# Fitting a minibinder to a plant 3'-5' exonuclease domain

This site posed a problem of mixed chemistry. Aromatic rings, prolines and other nonpolar side chains lay beside charged groups and open stretches of loop backbone, so a binder had to cover greasy surface without stranding the polar atoms around it. The target was a 3'-5' exonuclease domain-containing protein from Brassicaceae, and the binder was a helical, 63-residue miniprotein. All structures and outcomes here were computed predictions, untested by experiment.

Target sequence: MATPTVRTVASYNTHQEHSIDFFGNELIVTVTSSPTVISRWLSNVRNSNCRPYSSHPPVVGVGVQWTPAGFHSNPPPNSFYSDQLSGSYYSDQHSGNYSDQQSGNYYDDEPQASNYYADPPPGSYYEDPSPGNYYTSPPSRSYVDPPPDTLQLCIGNRCLIIKLSHCNRIPNDLRSFLTDPQTTFVGVWNGQDARKLAQSLHRLEIGELHDIRNYVADSEGRSLRSCSFEVIVEECLGYYGVRLDPEISMSDWSVYSLFDEQILQASLDAYVCSELGVWARLWEV

Starting binder: MEDIEELVERLRDARDRGVSLRYYLALIDGEMYDRIREYLANDEDYREDDDRLERILDEYFDS

A model of the two together, with the target as the first chain:
Amino acid sequence: MATPTVRTVASYNTHQEHSIDFFGNELIVTVTSSPTVISRWLSNVRNSNCRPYSSHPPVVGVGVQWTPAGFHSNPPPNSFYSDQLSGSYYSDQHSGNYSDQQSGNYYDDEPQASNYYADPPPGSYYEDPSPGNYYTSPPSRSYVDPPPDTLQLCIGNRCLIIKLSHCNRIPNDLRSFLTDPQTTFVGVWNGQDARKLAQSLHRLEIGELHDIRNYVADSEGRSLRSCSFEVIVEECLGYYGVRLDPEISMSDWSVYSLFDEQILQASLDAYVCSELGVWARLWEV
Amino acid sequence: MEDIEELVERLRDARDRGVSLRYYLALIDGEMYDRIREYLANDEDYREDDDRLERILDEYFDS
């Protein structure tokens, strides 16, 4: 089974560069929270992915990651945070017996009848307010709704991972890029992504964001919509064993330095969706 | 493929924590969806908010 590997190519104060070998294709990945690096990346990909240098309009794979609620629910016993070596948090003691606060105004067409409410955690201090002045919405109005931590964009073999939770501002170039009507944006199982971006601190709007599952079919024209991601990728692109790992999605995406498995999964998610979008000729839709 | 009982508990935990279900949905095909629905229909410990989980699954797999 092919095992893509992440190699750090360069580390700077403002960003990291990585190389991923994906079935013999090199992905060049930039991880950053710097507005200047974001703008430079966007300028570079625009110059190489528009006509006359490309045979089709741009197709950009998009992914969004966020940290599970309750990941930091234990009060810190001191000012040092946890050893992350083993991912050894045992945060599974839920005291879900406490209820109050209606929550019937929620999204994704989910008329929720249940009355789950966040308990006040023991030692219910806010974990140190970060300099980013993030307000996690009080749980009084909605079920748990963590803010987005990363935004991933991939076009061609170039991937950008923006650490949104570490950005003090977002460059106007990114806002323009995400709303460019000449660009096709595509992800997978992505029904929450546009809302997460729009409701975040940075209030990022994105144009029409497609779910690739609605556009994939096998060689006989039968829809692959109800297939697993691995099967879709195999049938459409011919790559075997391409999986996304839920355990990585359950990690802390707000860390200062993303680890290799996070970088791999975020890059792969966006890259494969961009390749599927090109394969399906999504710009013609 | 994970044990159905284990997968349902992981889906419930992901729902409770507000995590995107994307990466769990990525593992599931139509046959597994049918098994999950059958498991939930027969589960003596069915939870009040499993209706929301079922609606999400149905949105992605019934059409």

The binder's helix 2 lay against the target's W189 and P246, with helices 1 and 4 making further contacts. Each variant was built on the best design so far and compared with it. Every mutation below belongs to the binder.

## The first loop and helix 2

Introducing R17->M and V19->I was predicted to make binding much weaker. At the end of helix 1, R17 had rested against the target's P68 and M250. Methionine kept P68 and a backbone hydrogen bond to the target's A69, but lost M250. In the adjoining loop, I19 touched the same residues as valine, yet the binder shifted. Lost packing or extra bulk may have been responsible, and the starting design stayed.

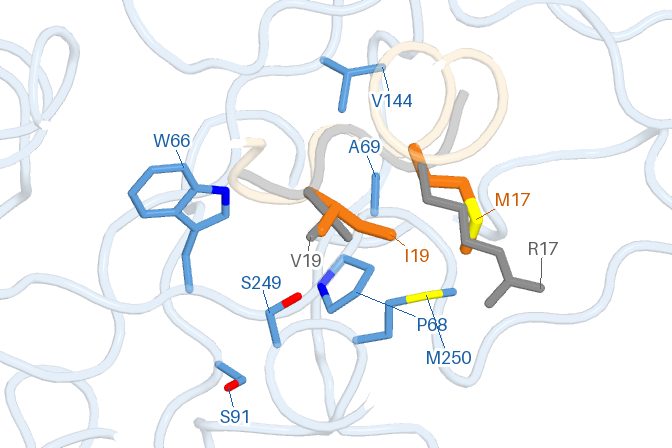
R17->M and V19->I near the target's P68, A69 and M250, with old side chains gray, new ones orange and target residues blue. In every panel, a dashed line is a polar contact in that particular model; some don't hold up in repeat predictions, and the text doesn't count them.

For L25->A with D29->A, the predicted effect was strongly unfavorable. A25 in helix 2 still met the target's W189, though with less surface to offer, while A29 in the next loop only grazed the target's C227, where aspartate had packed. The binder's L27 also left the target's P246. Trimming both side chains probably loosened this stretch.

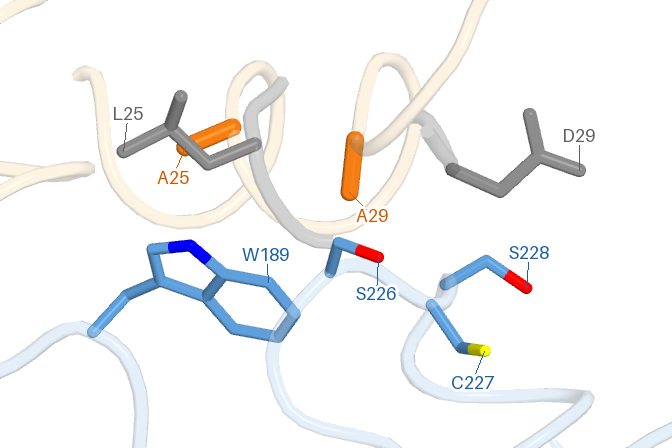
L25->A and D29->A beside the target's W189, S226, C227 and S228.

Next came Y23->F with I28->M. The computed verdict was a loss. F23 kept the ring's packing in helix 2 but, lacking a hydroxyl, gave up hydrogen bonds to the target's Q65 and D269. M28, in the loop, gained a backbone hydrogen bond to the target's S228, and the binder moved. Leaving polar groups unpartnered was a plausible cost, although neither mutation was tried alone.

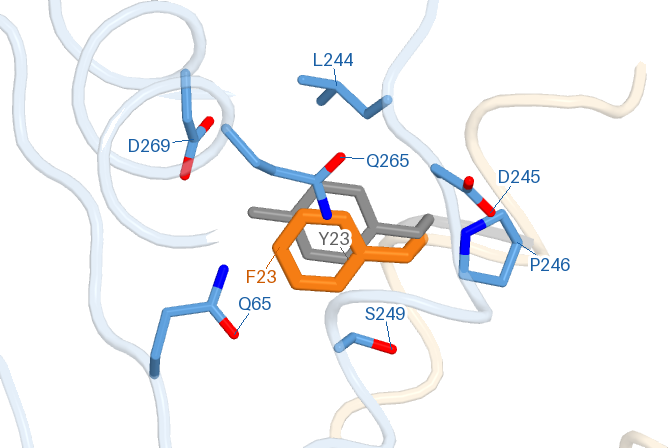
Y23->F among the target's Q65, L244, P246, S249, Q265 and D269.

R10->K and A26->M made the binder stickier in the model. In helix 2, A26 had touched the target's W189 and formed a backbone hydrogen bond with F229. Methionine kept both and also packed against the target's F229 and L244, as suits a long, flexible, nonpolar side chain. In helix 1, K10 lost arginine's salt bridge to the target's E247. As the binder resettled, its Y23 packed against the target's D269, and its R52 packed and hydrogen-bonded with the target's Y143. Fuller packing at 26 seemed the likelier cause, though it was not isolated. Both mutations were carried forward.

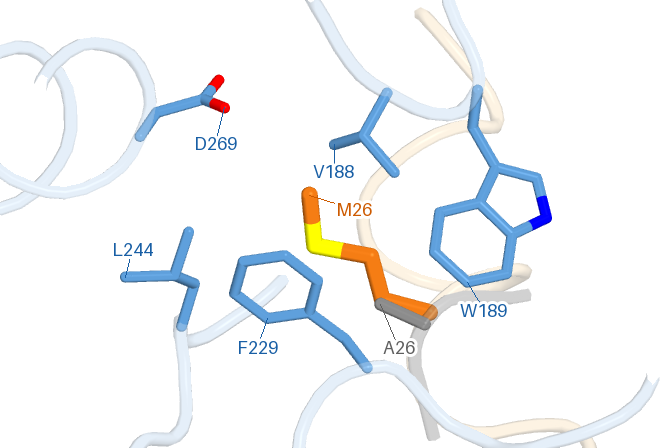
A26->M among the target's V188, W189, F229, L244 and D269.

Introducing Y24->F was expected to leave binding about the same. This helix 2 ring still lay on the target's P246 and, after a shift, also reached M250. The hydroxyl had no steady partner in this pose, which may explain why removing it mattered little. Tyrosine was retained.

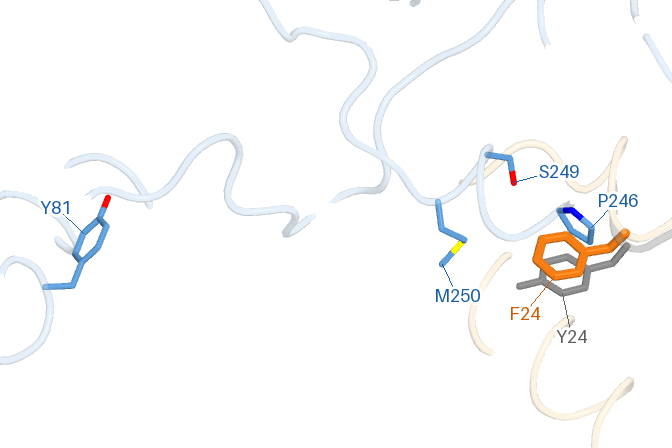
Y24->F near the target's Y81, P246, S249 and M250.

The modelled effect of G18->D with M26->P was strongly unfavorable. The complex could no longer be placed reliably, so no new contacts could be read. The loop backbone at G18 had hydrogen-bonded to the target's W66, and glycine allows turns that other residues resist. Proline lacks both methionine's reach and a backbone NH, and it often distorts helices. Either mutation could have disrupted the fit.

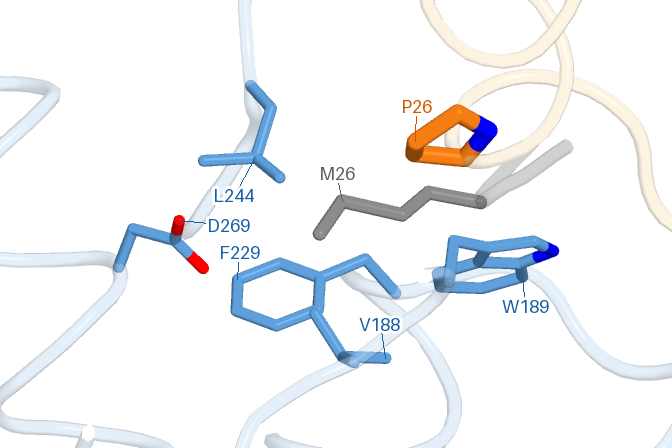
M26->P with the target's V188, W189, F229, L244 and D269.

## Helix 4 and the flanks of the interface

I28->E was paired with F61->I. The predicted verdict was a large loss. Both original residues had only brushed the target, I28 from its loop and F61 from helix 4. E28 still grazed the target's S228, while I61 had no lasting contact. The binder shifted, and its Y23 and D29 stopped packing against the target's D269 and C227. Such light contacts hardly explained the loss, so these nonpolar residues may have supported the binder's own fold.

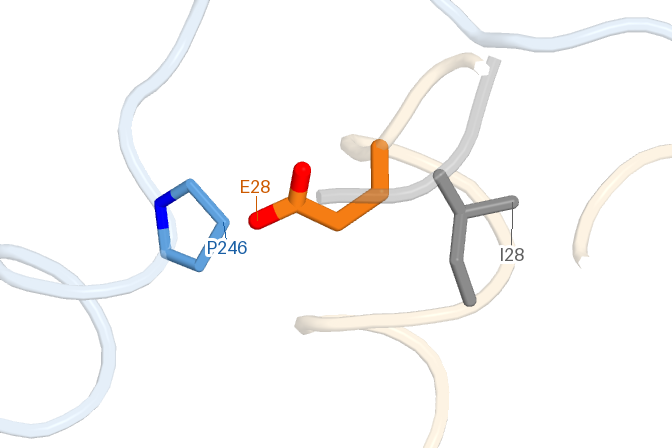
I28->E with the target's P246, the old binder laid onto the new pose.

R15->L left the binder roughly as sticky in the model. Neither side chain at this helix 1 position made lasting contact with the target. The binder's R52 lost its hydrogen bond to the target's Y143, apparently at little cost. Arginine stayed.

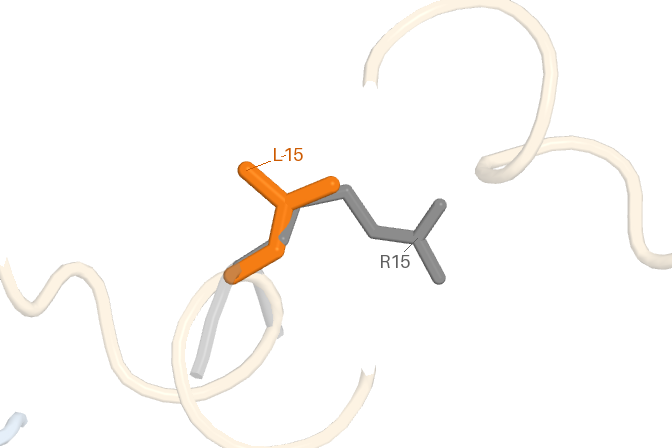
R15->L, with no target residue close enough to be drawn.

Introducing Y60->F was predicted to weaken binding. In helix 4, phenylalanine still packed against the target's W189 and R213, and its backbone still hydrogen-bonded to R213 and R225. The hydrogen bond to the backbone of the target's G191 disappeared, and the pose changed. Since only the hydroxyl had been removed, it probably helped anchor the ring.

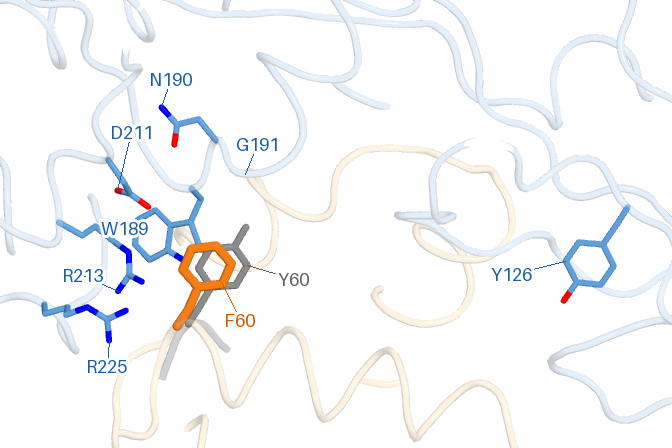
Y60->F among the target's W189, G191, R213 and R225.

For K10->A with L25->T, the computed effect was strongly unfavorable. Position 10 had no stable target contact before or after. T25 still touched the target's W189, but threonine is smaller, more polar and less suited to helices than leucine. In the shifted complex, the binder's Y60 gained a hydrogen bond to the target's Q192, while its R22 lost a salt bridge to the target's D193. Suspicion fell on position 25, without clearing K10->A.

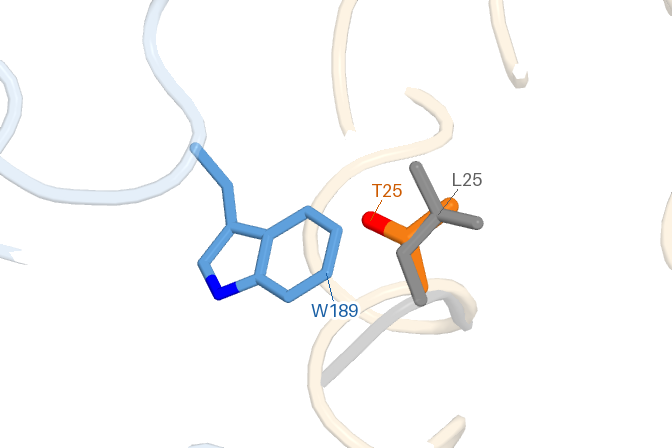
L25->T beside the target's W189.

E59->K reversed a charge in helix 4. The predicted verdict was neutral. Although the binder moved, both residues hydrogen-bonded to the target's R225 through their backbone, which would explain the indifference to charge. Glutamate was kept.

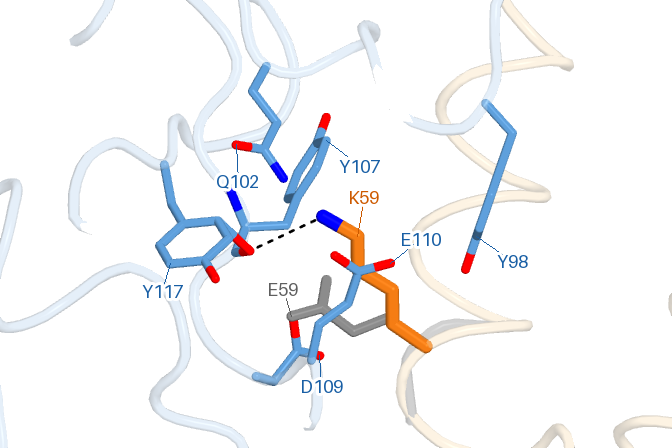
E59->K near the target's Y98, D109 and E110, the old binder laid onto the new pose.

## Around the target's M250 and W189

V19->A made the binder stickier in the model. Valine in this loop had touched the target's P68, S249 and M250, and alanine kept P68 and M250. The binder shifted so that its A14 and Y24 reached M250 and Y24 hydrogen-bonded to the target's E247, although R52 lost its hydrogen bond to the target's Y143. A smaller side chain probably let the neighbors settle closer, consistent with the earlier loss in the variant carrying isoleucine here. This became the best design so far.

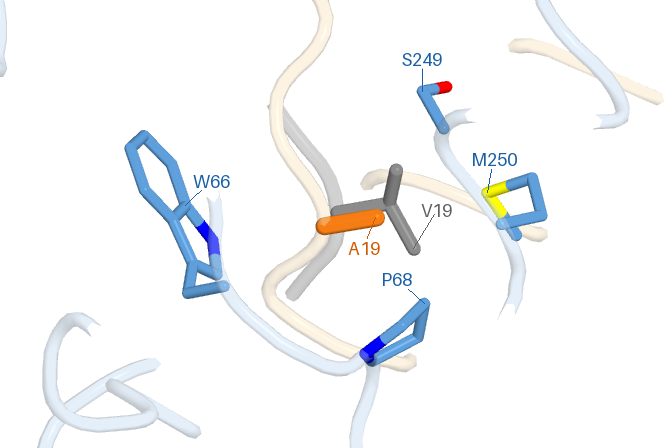
V19->A beside the target's W66, P68, S249 and M250.

Introducing L25->E was expected to weaken binding. Glutamate still lay against the target's W189 and added a hydrogen bond to the backbone of F229. The binder moved, gaining contacts with the target's Q192. However, its A14 left M250, its A19 left P68, and its K10 lost a salt bridge to E247 that had by then formed. As the alanine and threonine variants also suggested, a sizeable nonpolar side chain seemed to suit the tryptophan best. Leucine stayed.

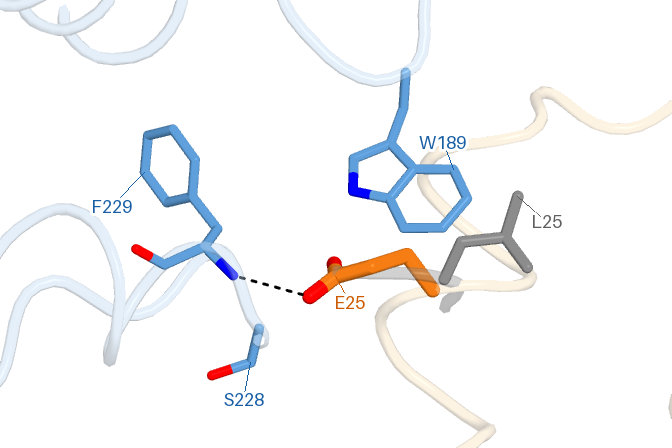
L25->E near the target's W189, S228 and F229.

The predicted effect of D16->V was negligible. In helix 1, aspartate had only skimmed the target's V144, and valine found no lasting partner. The binder's Y24 and R52 stopped packing against the target's M250 and Y143, without evident cost. The mutation was dropped.

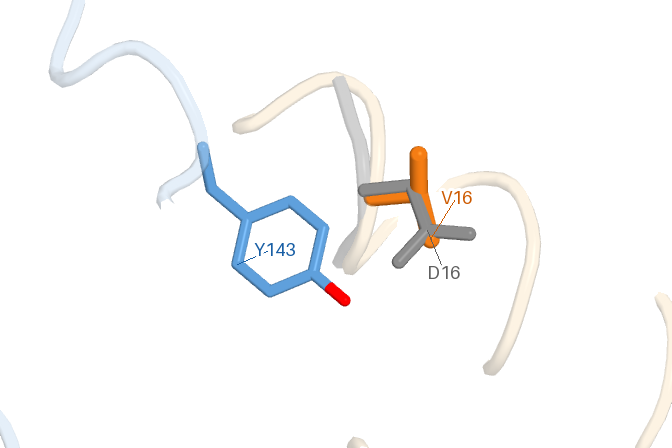
D16->V near the target's Y143.

D13->V also replaced an acid in helix 1. The computed verdict was neutral. Both side chains only grazed the target's M250, so valine was probably too peripheral to bury useful surface. Aspartate was retained.

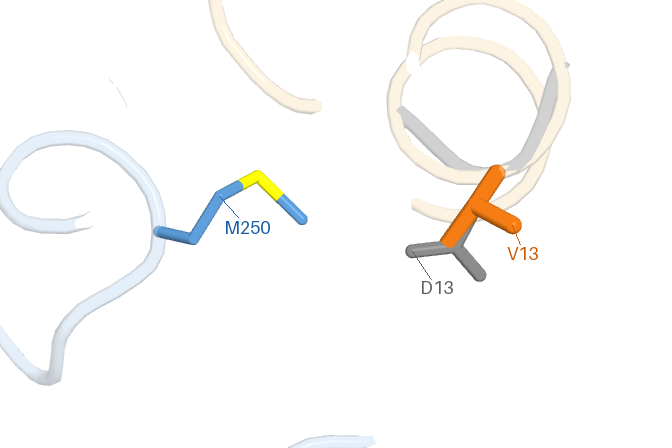
D13->V beside the target's M250.

## What the target wants from a binder

The best design overall carried R10->K, V19->A and A26->M. It was predicted to bind far better than the start, with a confidently modelled interface.

Final binder: MEDIEELVEKLRDARDRGASLRYYLMLIDGEMYDRIREYLANDEDYREDDDRLERILDEYFDS

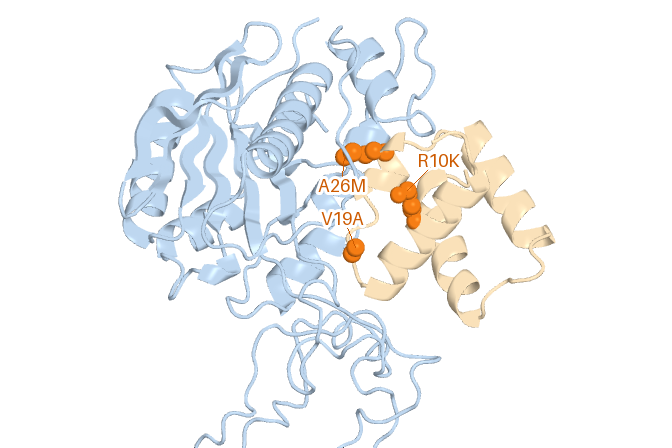
The final complex, with the target pale blue, the binder pale orange and side chains that differ from the start as orange spheres.

The predictions favored a nonpolar center on binder helix 2, with leucine at 25 against the target's W189 and methionine at 26 reaching W189, F229 and L244. Around it, they favored tyrosines whose hydroxyls had partners: Y60 with the target's G191 and, less certainly, Y23 with Q65 and D269. The binder's R22, never mutated, formed salt bridges with the target's D193 and D269. Beside the target's P68 and M250, small alanine was preferred at binder position 19.

Binder positions 13, 15, 16, 24 and 59 tolerated the substitutions tried, with no predicted gain. The models argued against a charge at 25 and against removing the hydroxyl at 60. On the weaker evidence of paired mutations, they also discouraged a smaller residue at 25, proline at 26, more bulk at 19, and replacing R17, G18, D29 or the I28 and F61 pair.